Reshaping a minibinder against a DUF4325 domain

The surface this binder covers on a DUF4325 domain-containing protein from Flavobacteriaceae combines loops rich in serine and threonine with a helical stretch where nonpolar side chains lie beside acidic ones. The binder has 68 residues and meets it with two helices. Every structure and binding effect here is a computational prediction, with no experimental measurement behind it.

Target sequence: MEKILNIDLTPYRGINSTSLTGRPQGKDVRQELKLDTKEESHDKILVHIPLGTTSFNPSFFLGLFYNSIKKLGSIEKFEEKFIFVFNKNESEILKEIISDNIDEALTYAKNSLRDSKKGFGF

Starting binder: QKKLTKEEKREELIQVIMRALEEFEKEEEEAAEANFDDDEDDDEYARERRREHRQAINFLLRKLARLQ

Predicted structure:
């Protein structure tokens, strides 16, 4: 039976904010969620995007998920395990905006993984 | 779900941008009021948030330009 963790980002967006921003903020959220431990005990992580979110800043994304990407070894394995879910009432344009933000962050993570794997060899 | 026309997408994107600008202006006001700071890490934290809001607005403006 597949174990699924549901993460709701609503508490971390702020009551009067539509944006998820800041790499230190993303790291704090990771710690509050205990994601380092919980992701290892689950098969899928469903990340629920709060209704009306207008920005999922790449820095926040990487603060929250870069360590997950590193542990899994590739963005492809990350995408297999971490599923981003929109509210059923979310607008088409906001889905596009947030998807573009996530794609940008994943591109940055992929480049960072490639550069960190450069070793000394003959 | 119903597919938006190009004009409907443009109008919604403008609304998103206006909201992002309102949030940015509010953060600028709050930063100005917090000028008496006793923790340097909190200042860098706030500066990074404001920079990232500007970057998000610029991203949205580029997206709007591509919808022409």

Each round changes the binder and is compared with the running best, initially the starting design.

Problem: In the binder's first helix, Glu23 packs against target Ser17 and Thr18 and hydrogen-bonds to Thr18. In its second, Glu52 hydrogen-bonds to target Gly22 and Ser59 and touches Asn57. What do p.Glu23Asp and p.Glu52Leu do together?

Solution: The modelled interface deteriorates, and no reliable pose emerges. Aspartate has less reach and leucine's side chain cannot hydrogen-bond, so either could be responsible.

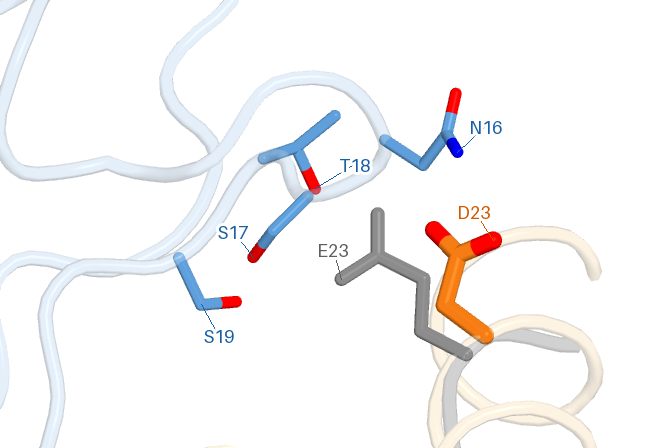
p.Glu23Asp overlaid on the earlier pose, with the old side chain gray, the new one orange and target Asn16 to Ser19 blue. Here and below, any dashes link polar atoms that lie close in one sampled model; only those that persist from model to model count as bonds in the text.

Problem: What happens when p.Glu23Tyr alone puts a ring in place of the glutamate bonded to target Thr18?

Solution: It comes out behind in the prediction, with its placement uncertain. A bulky ring probably cannot reproduce the carboxylate's hydrogen bonds.

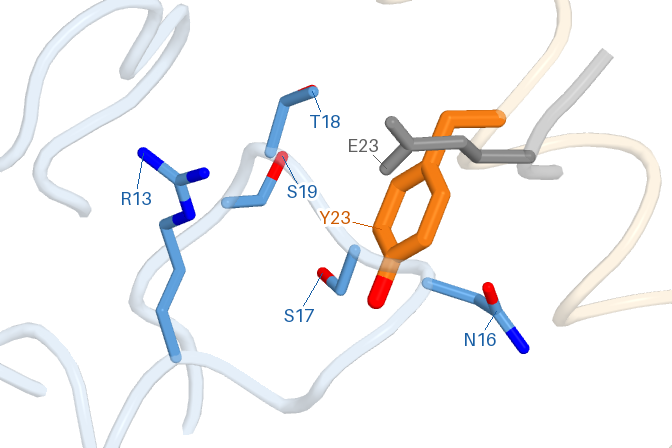
p.Glu23Tyr overlaid on the earlier pose, beside target Arg13 and Asn16 to Ser19.

Problem: How does p.Glu52Ser fare, shortening the side chain that reaches target Gly22, Asn57 and Ser59?

Solution: The modelled interface improves greatly, making this the running best. Ser52 keeps the bond to the Gly22 backbone, packs against target Thr21 and hydrogen-bonds to Asn57. Binder Glu48 now meets target Pro24, though some contacts near the binder's N-terminus go. A small polar residue may let the helix settle better against these loops.

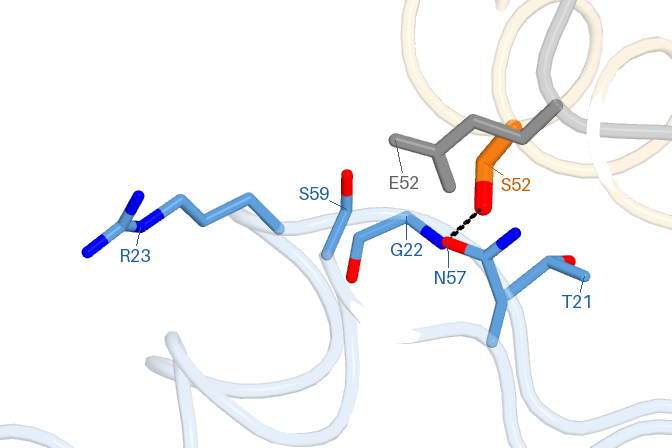
p.Glu52Ser with target Thr21, Gly22, Arg23, Asn57 and Ser59.

Problem: Binder Glu12 rests on target Ile93, while binder Gln55 grazes target Asn57 and Ser59. What follows from p.Glu12Ala with p.Gln55Asp?

Solution: The pair is predicted to be advantageous and joins Ser52 in the running best. Ala12 still touches Ile93, Asp55 only brushes Asn57, and binder Leu4 and Leu13 regain contact with target Glu92 and Ile93, respectively. Removing a charge beside nonpolar Ile93 may help, but neither change is tested alone.

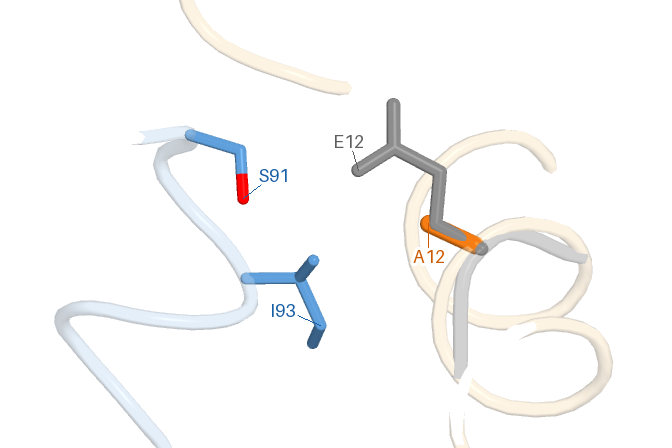
p.Glu12Ala with target Ser91 and Ile93.

Problem: Binder Glu48 lies against target Pro24. What is the effect of p.Glu48Gln, which keeps the shape and removes the charge?

Solution: It scores far below the running best and yields no dependable pose. The charge may matter, although the proline contact does not explain why.

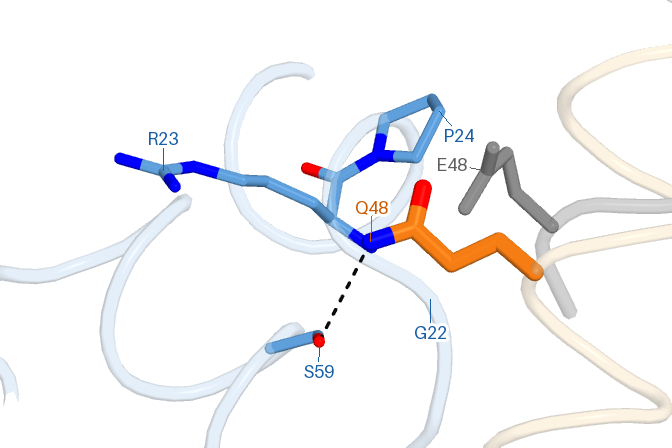
p.Glu48Gln with target Gly22, Arg23, Pro24 and Ser59.

Problem: What does the same swap, p.Glu23Gln, do where the binder hydrogen-bonds to target Thr18?

Solution: The prediction puts it far behind. Gln23 still touches target Ser17 but bonds to the Asn16 backbone instead of Thr18, and binder Leu4 leaves target Glu92. Thr18's hydroxyl and backbone seem to suit a carboxylate better than an amide.

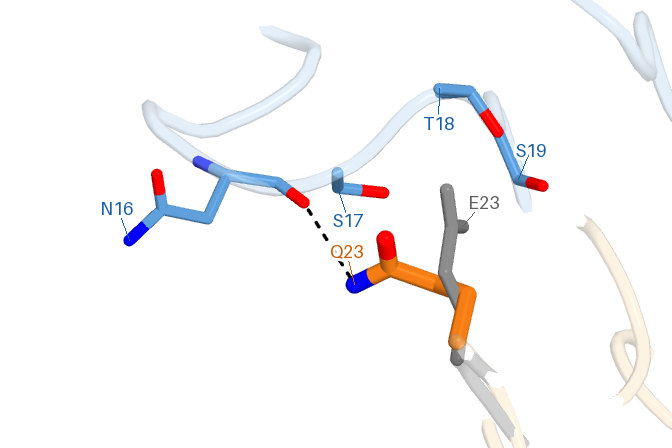
p.Glu23Gln with target Asn16 to Ser19.

Problem: Binder Tyr45 covers target Pro24, Gln25 and Asp28, hydrogen-bonding to the latter two. How does p.Tyr45His compare?

Solution: The change is predicted to be damaging. His45 retains only Pro24, probably because the shorter side chain cannot span the patch.

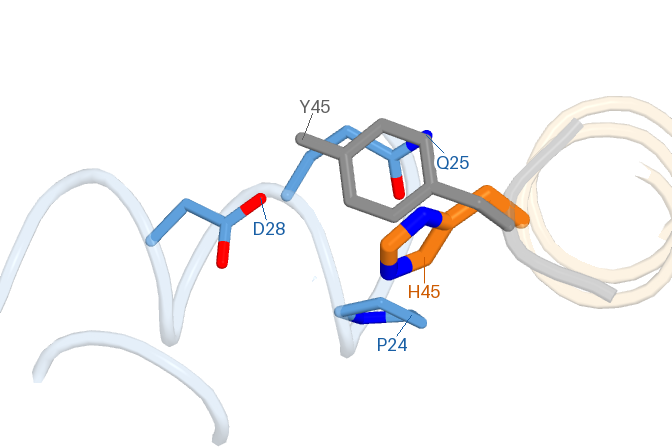
p.Tyr45His with target Pro24, Gln25 and Asp28.

Problem: Binder Leu13 sits against target Ile93, and binder Ala56 skims target Ser55 and Asn57. What comes of p.Leu13Gln plus p.Ala56Pro?

Solution: The modelled interface deteriorates sharply, leaving no trustworthy pose. Proline tends to disrupt a helix, but its effect cannot be separated from glutamine's.

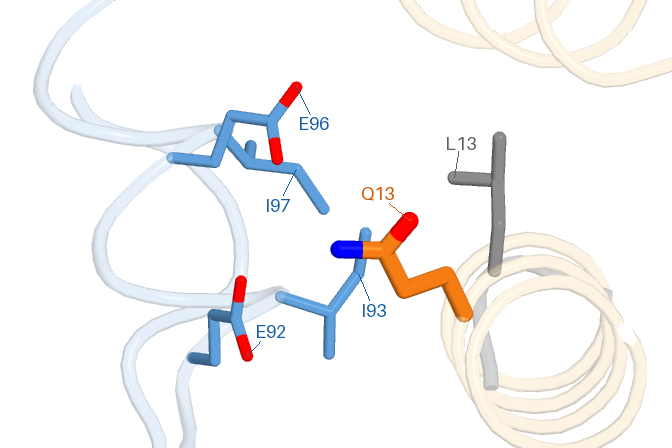
p.Leu13Gln overlaid on the earlier pose, with target Glu92, Ile93, Glu96 and Ile97.

Problem: How does p.Glu48Ile do, offering target Pro24 a nonpolar neighbour in place of glutamate?

Solution: This variant scores far below the running best. Ile48 still packs against Pro24, and binder Lys9 gains contact with target Glu96, so the contacts do not explain the drop. As with glutamine, the missing charge is a suspect.

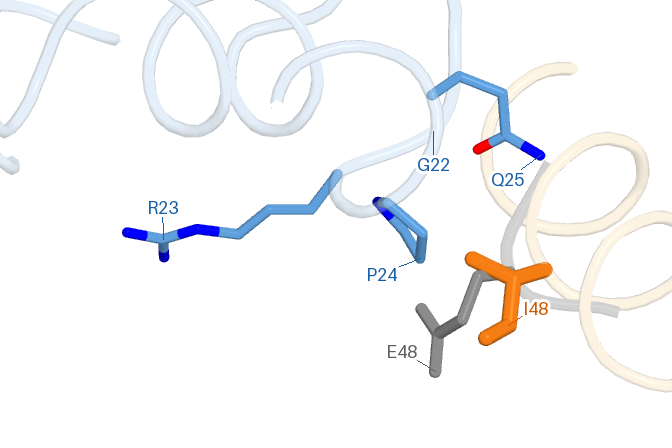
p.Glu48Ile with target Gly22 to Gln25.

Problem: What if p.Glu23Phe and p.Glu48Arg replace the glutamates at target Thr18 and Pro24 together?

Solution: Together they are predicted to be very damaging, and the binder cannot be placed with confidence. Both remove an acid that earlier rounds favor, though their shares are unknown.

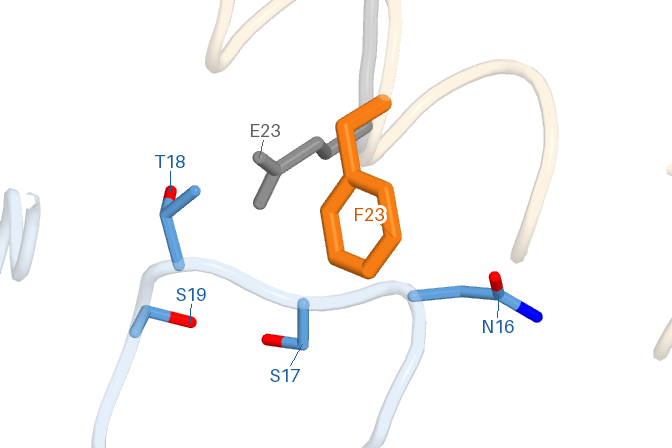
p.Glu23Phe overlaid on the earlier pose, with target Asn16 to Ser19.

Problem: Binder Gln1 hardly reaches target Lys95, and binder Ala12 contacts target Ile93. Where do p.Gln1Leu and p.Ala12Ile lead?

Solution: The pair comes out far behind in the prediction. Leu1 has no lasting target contact. Ile12 keeps Ile93, but binder Leu4, Leu13 and Val16 lose packing on target Glu92, Ile93 and Ile97, respectively. The branched side chain may prop the helices apart, though it is not tested alone.

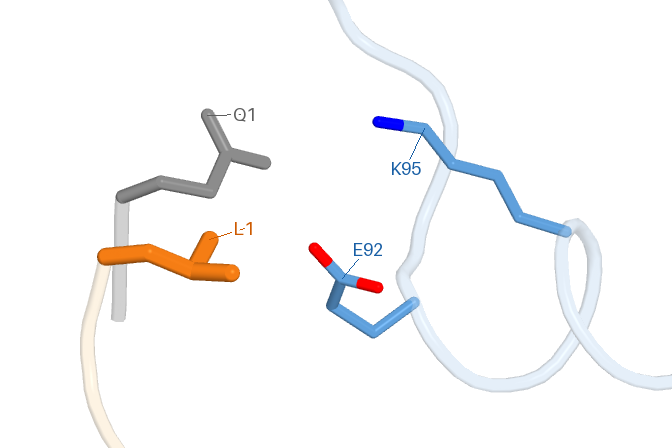
p.Gln1Leu with target Glu92 and Lys95.

Problem: Binder Lys3 and Arg19 lightly touch target Glu92 and Thr18, respectively. What do p.Lys3Glu and p.Arg19Gln bring?

Solution: They are predicted to be tolerated, and the running best stays. Glu3 brushes Glu92, and Gln19 brushes target Thr18 and Thr54. Such faint contacts probably contribute little.

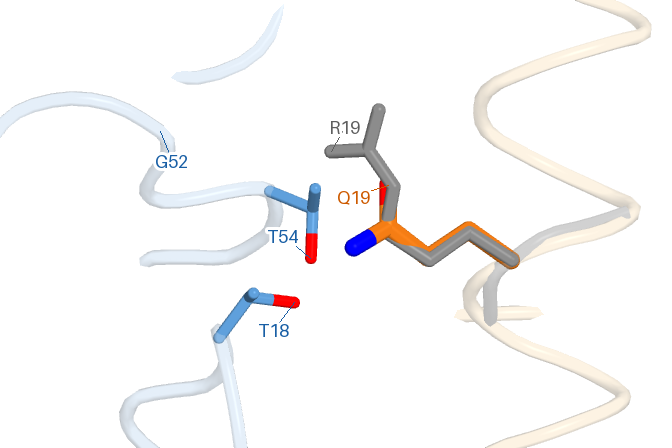
p.Arg19Gln with target Thr18, Gly52 and Thr54.

Problem: What does p.Leu13Phe do, enlarging a side chain that packs against target Ile93?

Solution: The modelled interface deteriorates greatly. Phe13 adds target Glu96 and Ile97, but binder Ala12 loses Ile93 and binder Leu4 loses target Glu92. The rigid ring may gain contacts at its neighbours' expense.

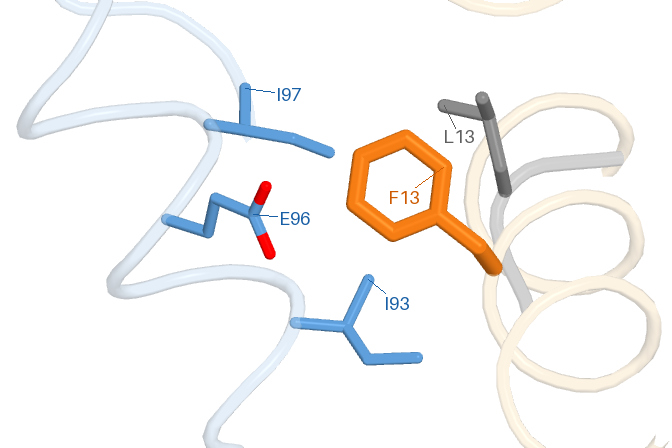
p.Leu13Phe with target Ile93, Glu96 and Ile97.

Problem: Binder Lys2 only grazes target Glu92. How does p.Lys2Phe fare?

Solution: It comes out about level in the prediction and is not kept. Phe2 finds no stable partner, which suggests a position outside the working interface.

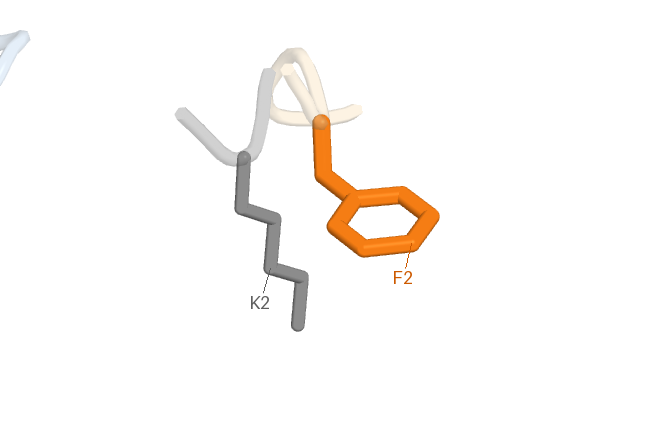
p.Lys2Phe, with no target residue close enough to draw.

Problem: Binder Leu13 and Leu60 rest on target Ile93 and Ile97, respectively. What results from p.Leu13Val with p.Leu60Val?

Solution: The variant scores far below the running best, without a convincing pose. Valine is shorter and less suited to helices, which could matter at either site.

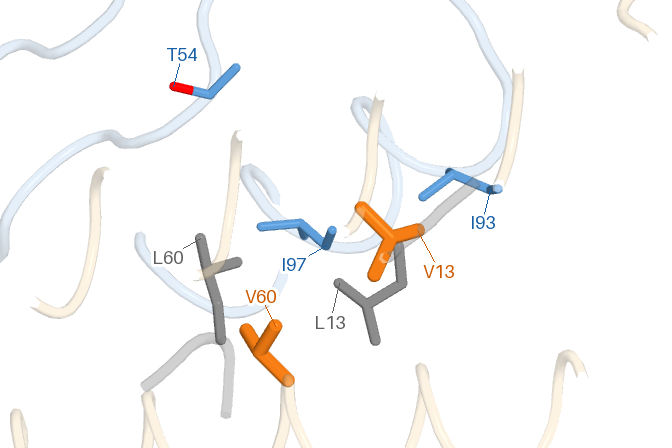
p.Leu13Val and p.Leu60Val with target Thr54, Ile93 and Ile97.

Problem: What happens when p.Lys3Pro replaces a loop residue in glancing contact with target Glu92?

Solution: The modelled interface is essentially unchanged, so the running best stands. Pro3 touches Glu92 just as faintly, and the loop probably has room for its constrained backbone.

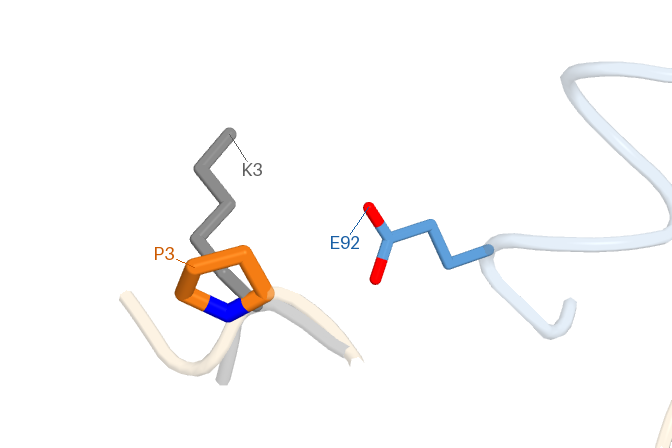
p.Lys3Pro with target Glu92.

Problem: What does p.Leu13Lys do, placing a positive charge where leucine meets target Ile93?

Solution: It comes out ahead in the prediction and becomes the running best. Lys13 packs along target Glu96 and Ile97 and forms a salt bridge with Glu96. The pose shifts: binder Leu4 moves from target Glu92 to Ile93, binder Phe24 gains target Ser19 and Thr21, and binder Tyr45 loses its backbone bond to target Gln25. Lysine's flexible stem and charged tip likely suit this border between nonpolar and acidic surface.

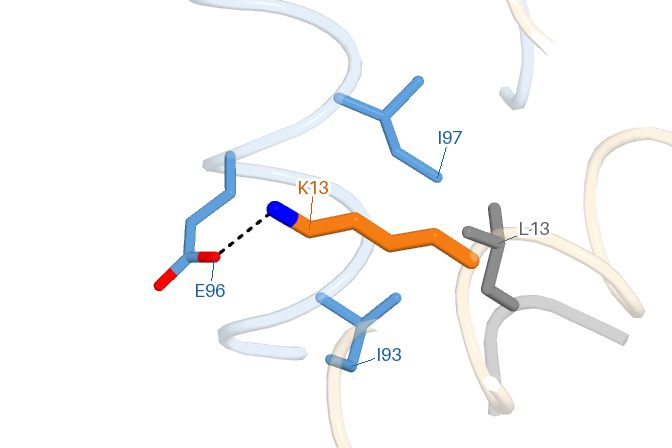
p.Leu13Lys with target Ile93, Glu96 and Ile97.

The overall best carries p.Glu12Ala, p.Leu13Lys, p.Glu52Ser and p.Gln55Asp. It scores far above the start, with a confidently predicted interface.

Final binder: QKKLTKEEKREAKIQVIMRALEEFEKEEEEAAEANFDDDEDDDEYARERRRSHRDAINFLLRKLARLQ

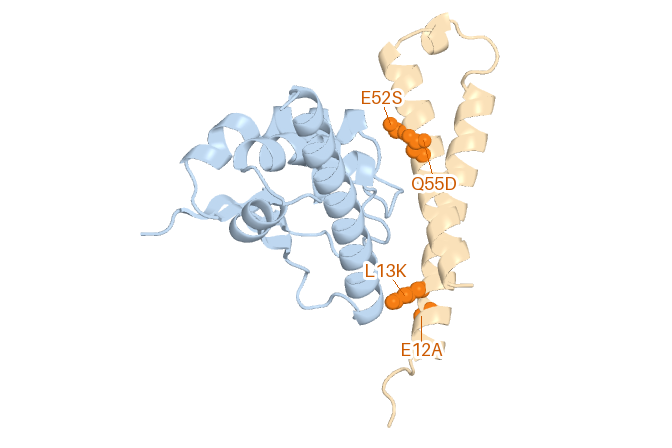
The final complex, with the target pale blue, the binder pale orange and the changed side chains as orange spheres.

On the target's helical stretch, the predictions favor nonpolar packing bordered by positive charge. Binder Leu4, Ala12 and Val16 cover target Ile93, Leu94 and Ile97. Binder Lys9 and Lys13 pair with target Glu96, and binder Lys63 with target Asp100 and Glu104, while binder Phe59 lies on target Pro58, Asn101 and Glu104.

Around the target's loops, they favor binder Glu23 bonded to target Thr18, binder Glu48 beside target Pro24, and binder Phe24 and Ala56 against target Thr21. They also prefer a small polar serine at binder position 52 and tyrosine over histidine at 45, although both preferences come from before the pose shift.

The predictions argue against replacing Glu23 or Glu48, even with glutamine, and against an aromatic ring at 13. Bulk at 12, proline at 56 and valine at 13 or 60 look risky but appear only in paired changes. Binder positions 2, 3 and 19 seem to leave room for variation.